Researcher: The target is a NUDIX domain-containing protein from Burkholderiaceae.

Target sequence: MRKRATVVCRRGKRILLVARRESKWALPGGILKRGEDLSDAALRELKEETRLSGKSAKHLFNYRGDQKHHHVFFCDISKSAKARASNEIARCRWVHVDEIARLATSSPTKVIVKILGEKRNGARGK

Starting minibinder: DEPENPEFRDFAIWAIEAFLDLLKRNPGKASPEVRALVREVSGKDLKKMSQRELQQLLRRVAAAVQEVMQ

Computed backbone of the complex, before any changes:
Amino acid sequence: MRKRATVVCRRGKRILLVARRESKWALPGGILKRGEDLSDAALRELKEETRLSGKSAKHLFNYRGDQKHHHVFFCDISKSAKARASNEIARCRWVHVDEIARLATSSPTKVIVKILGEKRNGARGK
Amino acid sequence: DEPENPEFRDFAIWAIEAFLDLLKRNPGKASPEVRALVREVSGKDLKKMSQRELQQLLRRVAAAVQEVMQ
């Protein structure tokens, strides 16, 4: 199963999502290049897709999808940096966690972000 | 793994709590091991855990969510 670096960037209660033209929203990320480790792939893909430069990528957890094994990383970015869709990405957007459940998202993104969106229902052991 | 990153810690704690809430709402699909994990995590004060401990716990809880959702 191919490995994918998958990136979570957070700004307040918003998470960065990207979409290719006419595609579902997803977390930024991609497949490793030859000789590249997964944390470097996370930072490279973030920069290529959104032009954001992260300081480091810290591993959160893995998610096994049907075709890809997602290695999910947290990336810090400057509060003032602007995300700009780049390369094959047509759109990028900072989406509030409470609104993520309403978006058309890819299956791995749905697992990750659906859980985040469910907290909206009055949630946190409230 | 050092140094401490408050943004990472805050996200990890939030994610653990979100995943735990999902597991509690889906008890019929939880294995005995997942139910034991829910009890273990419910007894922890996440704010007192180190960043490394939070990261390790998040990995365990995320795996349990994947089991339940499949």
């Amino acid at each position: 199963m191919r490995k994918r670096a998958t990136v979570v960037c957070r700004r307040g209660k918003r998470i960065l999502l990207v979409a290719r033209r006419e595609s579902k929203w997803a977390l930024p990320g991609g497949i490793l290049k030859r000789g590249e480790d997964l944390s470097d792939a996370a930072l490279r893909e973030l920069k290529e897709e959104t032009r954001l430069s992260g300081k480091s990528a810290k591993h959160l957890f893995n998610y096994r999808g049907d075709q890809k094994h997602h290695h999910v990383f947290f990336c810090d970015i400057s509060k003032s940096a602007k995300a700009r869709a780049s390369n094959e990405i047509a759109r990028c957007r900072w989406v509030h966690v409470d609104e993520i459940a309403r978006l058309a998202t890819s299956s791995p993104t749905k697992v990750i972000v659906k859980i985040l969106g469910e907290k909206r229902n009055g949630a946190r052991g409230k | 793994d050092e140094p401490e990153n408050p943004e990472f810690r805050d996200f990890a704690i939030w994610a653990i709590e979100a995943f735990l809430d999902l597991l509690k709402r889906n008890p019929g699909k939880a294995s005995p091991e997942v139910r034991a994990l829910v009890r273990e995590v419910s007894g922890k004060d996440l704010k007192k855990m180190s960043q490394r401990e939070l990261q390790q716990l998040l990995r365990r809880v995320a795996a349990a969510v994947q089991e339940v959702m499949q």

Modeller: All structures and binding outcomes here are computed, not measured.

Researcher: What happens with tyrosine in place of Gln51 and leucine in place of Arg59, in the binder's third helix?

Modeller: The modelled interaction gets much weaker. Originally, Gln51 grazes the target's Lys58, while Arg59 lies against the target's His59 and hydrogen-bonds to it. This candidate cannot be placed reliably on the target, and neither mutation can be blamed alone.

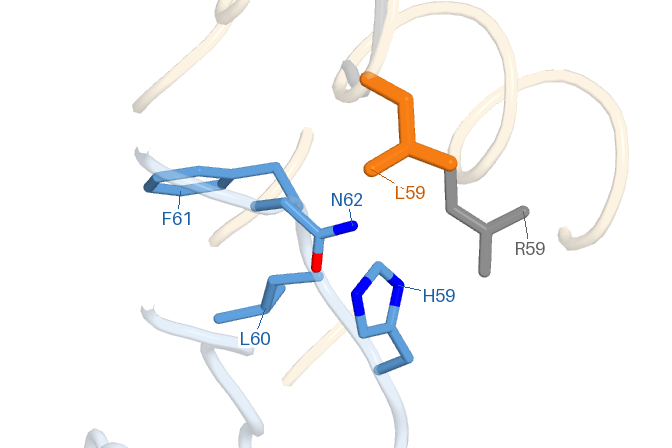
Leucine (orange) in place of binder Arg59 (gray), overlaid on the earlier pose, with target residues His59 to Asn62 in blue. Here and below, any dashes link polar atoms that lie close in one sampled model; only those that persist from model to model count as bonds in the text.

Researcher: And arginine in place of Glu7 with asparagine in place of Leu20, in the first helix?

Modeller: That strengthens the modelled interaction, and both mutations carry forward. Arg7 keeps the contact with target Phe74 and adds a salt bridge to target Asp76. Replacing a negative charge with a positive one beside aspartate probably helps. Position 20 has no consistent contact either way, though its contribution isn't separated.

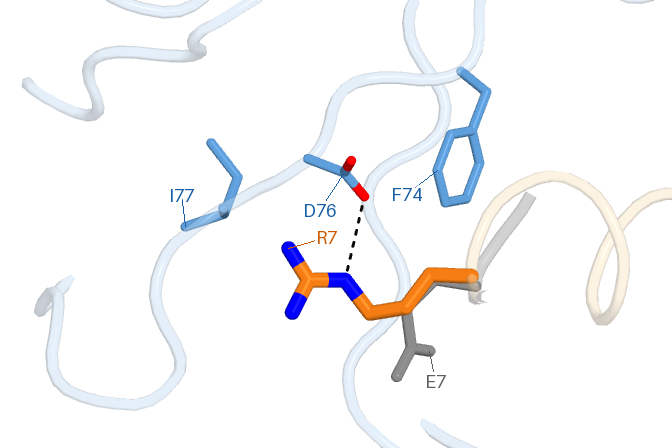
Arginine in place of binder Glu7, with target Phe74 and Asp76.

Researcher: What about glutamine in place of Asp21 and isoleucine in place of Arg59?

Modeller: The modelled interaction is far weaker than in the best design so far. Asp21 rested on target Lys119, whereas glutamine only brushes target Glu118. Isoleucine loses the hydrogen bond to target His59 and scarcely reaches target Leu60 and Phe61. Binder Phe19 also leaves target Leu116. Either mutation could be responsible.

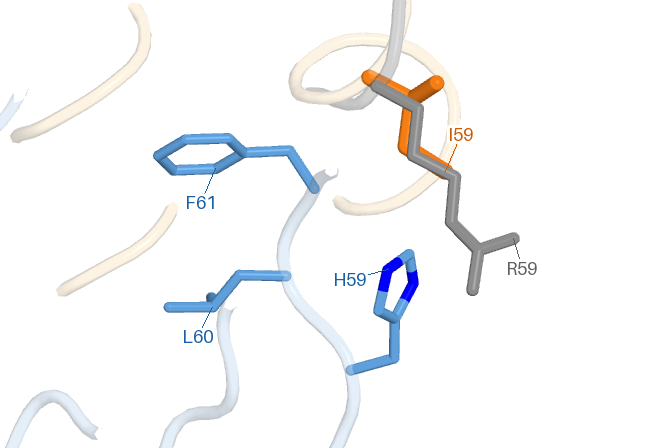
Isoleucine in place of binder Arg59, with target His59, Leu60 and Phe61.

Researcher: Lysine in place of Leu58, in the third helix?

Modeller: It sharply weakens the modelled interaction. Leucine sits against the target's Leu60 and Phe61, and with lysine no dependable pose emerges. Burying a charge on that hydrophobic patch is probably costly.

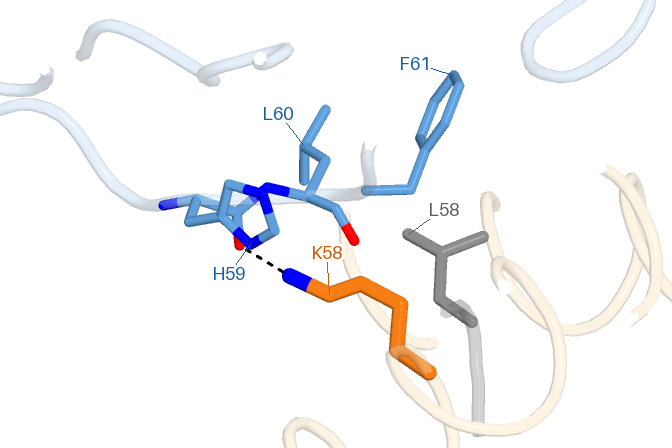
Lysine in place of binder Leu58, with target Leu60 and Phe61.

Researcher: How about serine in place of Ala15 and tyrosine in place of Gln55?

Modeller: The modelled interaction becomes much weaker. Ala15 lightly touched target Leu116, and Gln55 hydrogen-bonded to the backbone of target His59. The new arrangement is uncertain, so added polarity near leucine and loss of the bonding amide both remain possible causes.

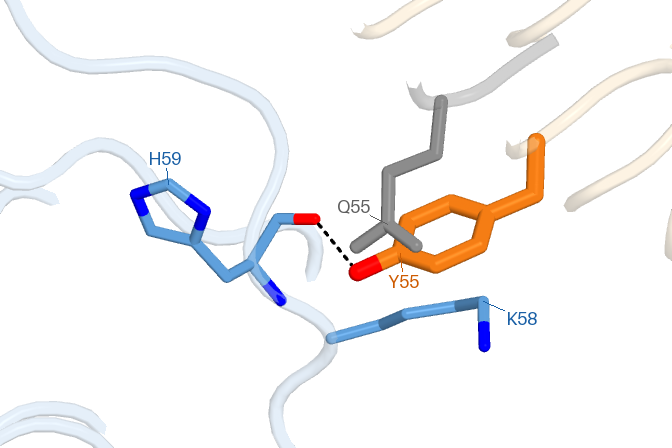
Tyrosine in place of binder Gln55, with target Lys58 and His59.

Researcher: Aspartate in place of Glu17, in the first helix?

Modeller: The modelled interaction is essentially unchanged, so Glu17 stays. Glutamate has no lasting contact, and the shorter aspartate only skims target Arg120, suggesting a peripheral position.

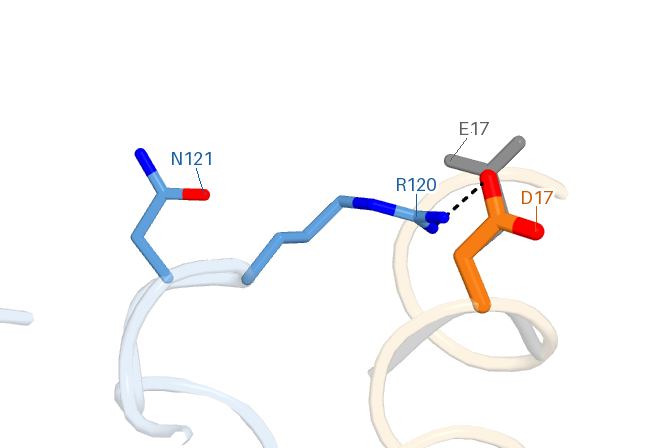
Aspartate in place of binder Glu17, with target Arg120 and Asn121.

Researcher: And histidine in place of Asn5 with threonine in place of Glu17?

Modeller: This candidate has a weaker modelled interaction. Asn5, in a binder loop, hydrogen-bonds to target Asp76. Histidine leans on target Lys58 and Asp76 without that bond, and binder Gln51 loses its contact with Lys58. Position 17 still has no stable partner, making histidine the likelier cause.

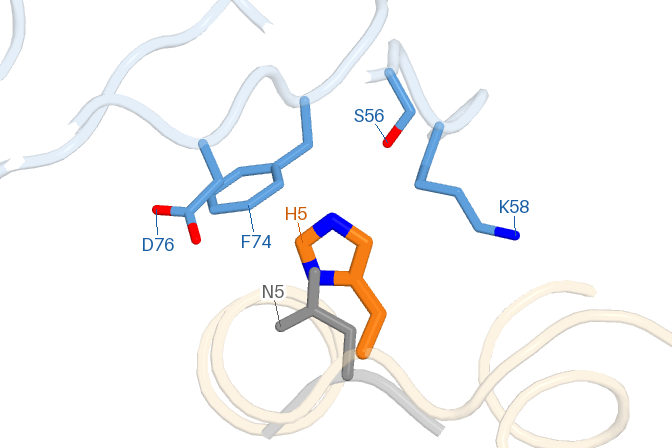
Histidine in place of binder Asn5, with target Lys58 and Asp76.

Researcher: What comes of lysine in place of Arg7 and tyrosine in place of Gln66?

Modeller: A far weaker modelled interaction, without a trustworthy pose. Arg7 engaged target Phe74 and Asp76. Gln66, in the third helix, lay against target Tyr63 and hydrogen-bonded to the target backbone at Asn62 and Arg64. Lysine preserves the charge, so losing the amide is more suspect, though that is an inference.

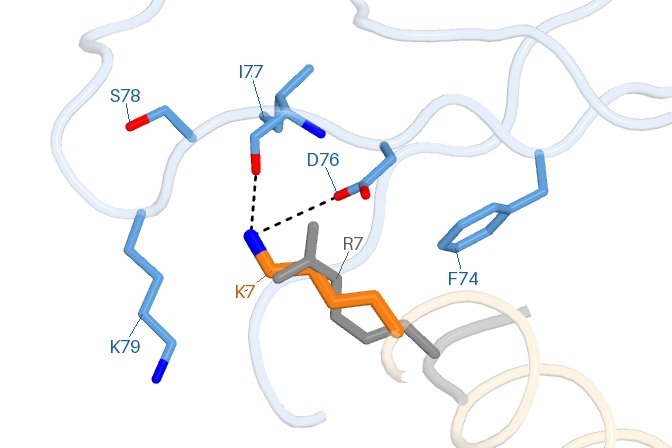
Lysine in place of binder Arg7, with target Phe74 and Asp76.

Researcher: Tyrosine in place of Phe19, in the first helix?

Modeller: The modelled interaction gets stronger, making this the best design so far. The ring still meets target Phe61 and Ile115, though no longer Leu116, and tyrosine adds a hydrogen bond to the backbone of target Ile112. Its hydroxyl plausibly explains the gain, which comes despite binder Arg25 approaching the similarly charged target Arg120.

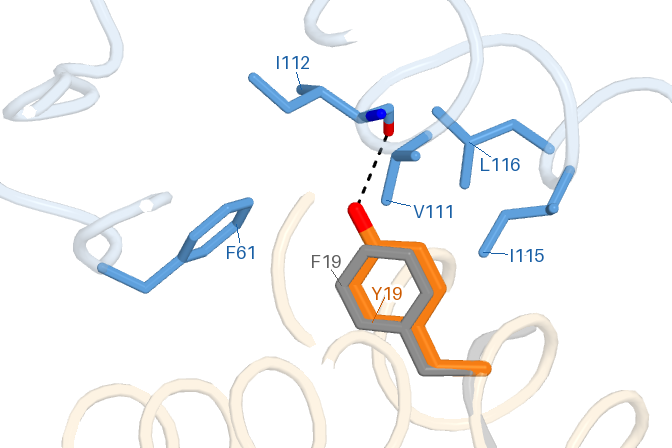
Tyrosine in place of binder Phe19, with target Phe61, Ile112 and Ile115.

Researcher: What about glutamate in place of Asp21 with tyrosine in place of Gln66?

Modeller: Together they greatly weaken the modelled interaction. Position 21 loses its faint contact with target Arg120. Tyr66 rests on target Tyr63 and Arg64 but lacks glutamine's backbone hydrogen bonds. A new bond from binder Gln55 to target Lys58 and separation of the like-charged arginines don't compensate. Both candidates containing Tyr66 fare badly, which implicates it without isolating it.

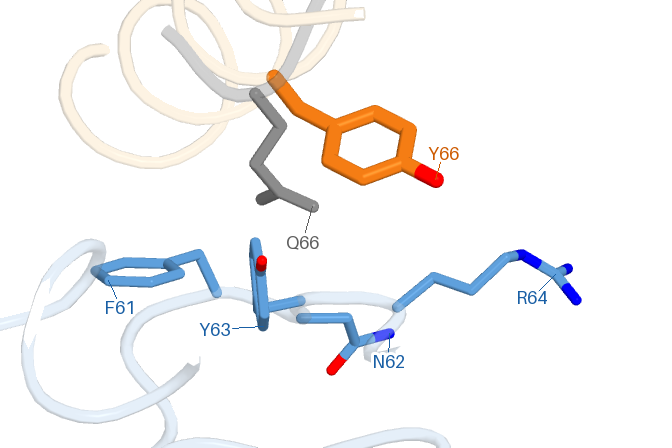
Tyrosine in place of binder Gln66, with target Asn62, Tyr63 and Arg64.

Researcher: Asparagine in place of Ala15, on its own?

Modeller: The modelled interaction weakens drastically. Alanine just reaches target Leu116 from the first helix, while asparagine leaves the binder without a credible placement. Together with the serine candidate, this suggests that the site suits a small, nonpolar side chain.

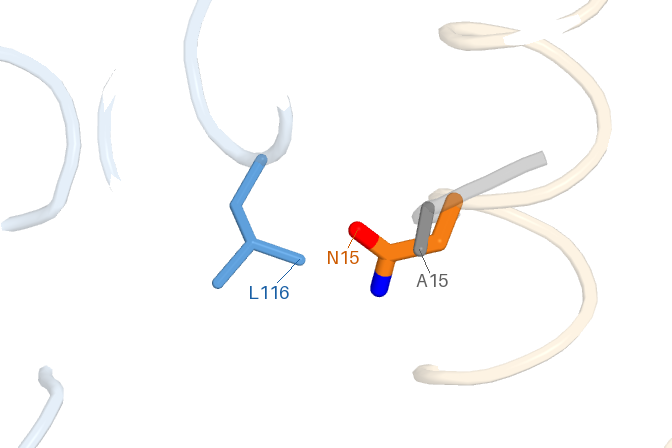
Asparagine in place of binder Ala15, with target Leu116.

Researcher: And tyrosine in place of Phe8 with leucine in place of Arg59?

Modeller: The modelled interaction holds about level, so neither is kept. Tyr8 retains contact with target Lys58, Leu60 and Phe74 and hydrogen-bonds to the backbone of target His59. Leu59 stays on target Phe61 but gives up arginine's bond to His59. Binder Ala18 also meets target Ile115, and the like-charged arginines separate. Gains may offset losses, but leucine at 59 is evidently tolerable here.

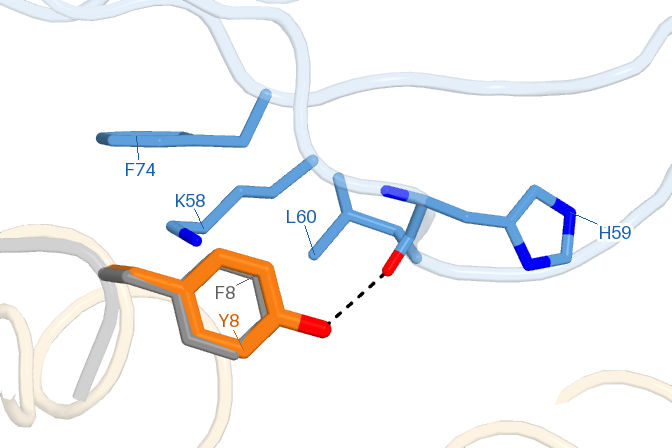
Tyrosine in place of binder Phe8, with target Lys58, His59, Leu60 and Phe74.

Researcher: How about tyrosine in place of Leu22 and tyrosine in place of Met69?

Modeller: The modelled interaction grows stronger, and both are kept. In the first helix, Tyr22 contacts target Ile115 as leucine did. In the third, Tyr69 settles against target Val111, which methionine hardly reached. Fuller coverage of this hydrophobic target helix may be the reason, though the credit can't be divided.

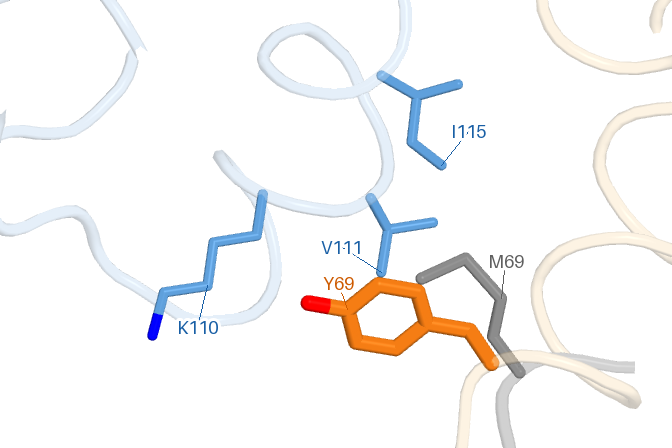
Tyrosine in place of binder Met69, with target Lys110, Val111 and Ile115.

Researcher: Isoleucine in place of Tyr19 and leucine in place of Tyr22?

Modeller: That leaves the modelled interaction far weaker. Ile19 loses the contacts with target Phe61 and Ile115 and the bond to target Ile112. Leu22 slips off Ile115 and merely grazes target Lys114. Binder Ala18, Gln51 and Tyr69 lose contacts too, although binder Arg7 gains some with target Ile77 and Lys79. Leu22 served in earlier designs, so removing the ring at 19 probably matters more.

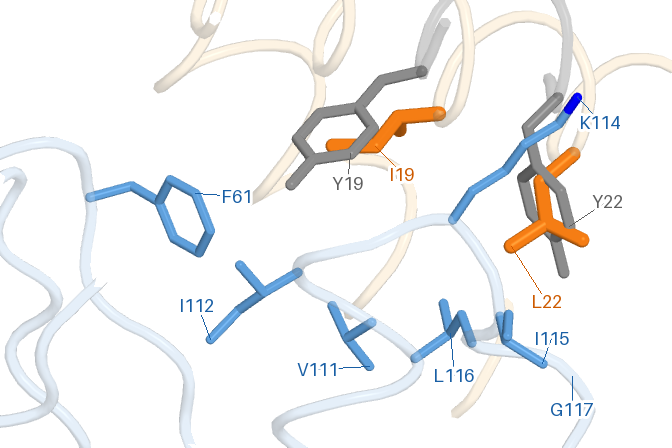
Isoleucine in place of binder Tyr19 and leucine in place of Tyr22, with target Phe61, Ile112, Lys114 and Ile115.

Researcher: What about tryptophan in place of Glu2 and valine in place of Phe8?

Modeller: There is little change in the modelled interaction, and neither carries forward. In the binder's opening loop, tryptophan trades a salt bridge with target Lys58 for packing against target Lys58 and Leu60 and a backbone hydrogen bond at target His59. The smaller Val8 keeps target Lys58 and Phe74 but loses Leu60, and binder Gln51 leaves Lys58. Tryptophan may cover what valine vacates.

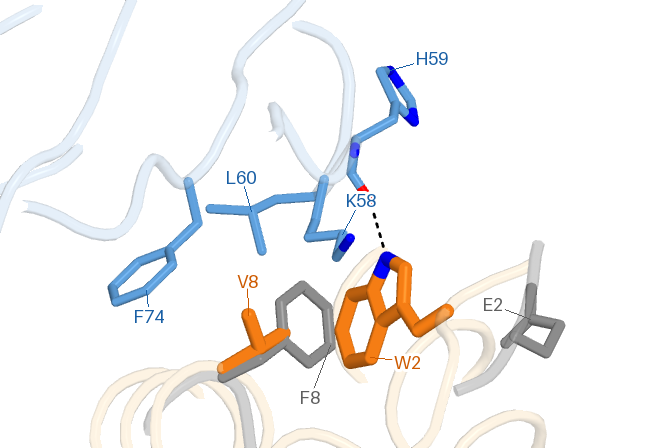
Valine in place of binder Phe8 and tryptophan in place of Glu2, with target Lys58, His59, Leu60 and Phe74.

Researcher: And phenylalanine in place of Tyr22 with leucine in place of Tyr69?

Modeller: The modelled interaction is about as strong, so the tyrosines stay. Phe22 preserves the contact with target Ile115, and Leu69 that with target Val111. Hydrophobic packing seems to matter more here than either hydroxyl.

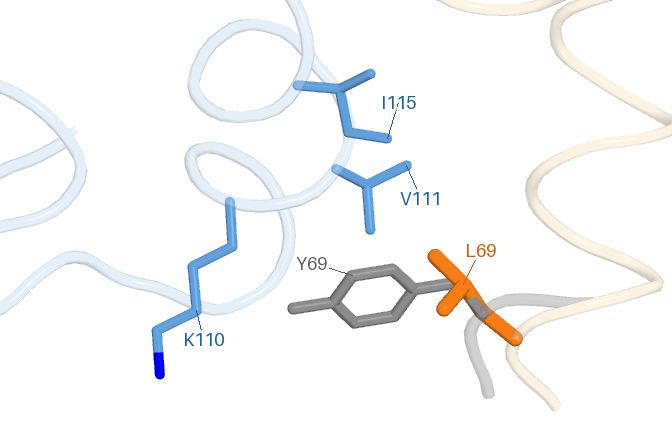
Leucine in place of binder Tyr69, with target Lys110, Val111 and Ile115.

Researcher: Which design is best overall?

Modeller: The one carrying Arg7, Tyr19, Asn20, Tyr22 and Tyr69. Its modelled interaction is far stronger than the starting design's, and its interface is confidently predicted.

Final sequence: DEPENPRFRDFAIWAIEAYNDYLKRNPGKASPEVRALVREVSGKDLKKMSQRELQQLLRRVAAAVQEVYQ

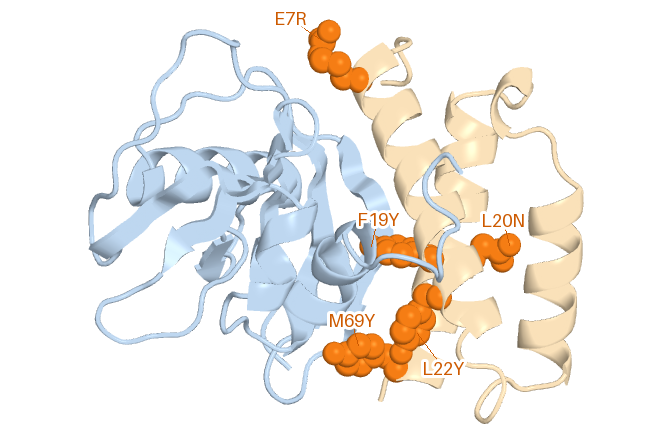
The final complex, with the target pale blue, the binder pale orange and side chains that differ from the start as orange spheres.

Researcher: So what does this target want from a binder?

Modeller: The predictions favor broad hydrophobic coverage from two helices. Binder Phe8 and Phe11 cover target Leu60 and Phe74, Trp14 reaches target Val97 and Leu116, and Leu58 and Ala62 meet target Phe61. Binder position 19 does best with tyrosine, combining packing with a backbone hydrogen bond. An aromatic ring at 22, together with tyrosine or leucine at 69, suits target Ile115 and Val111.

Around that core, the predictions favor matched polar groups: binder Asn5 and Arg7 beside target Asp76, and Gln55 and Gln66 bonding to the target's backbone. They argue against lysine at binder position 58, larger polar residues at 15 and, less certainly because the mutations come in pairs, removing the ring at 19 or replacing either of those glutamines with tyrosine.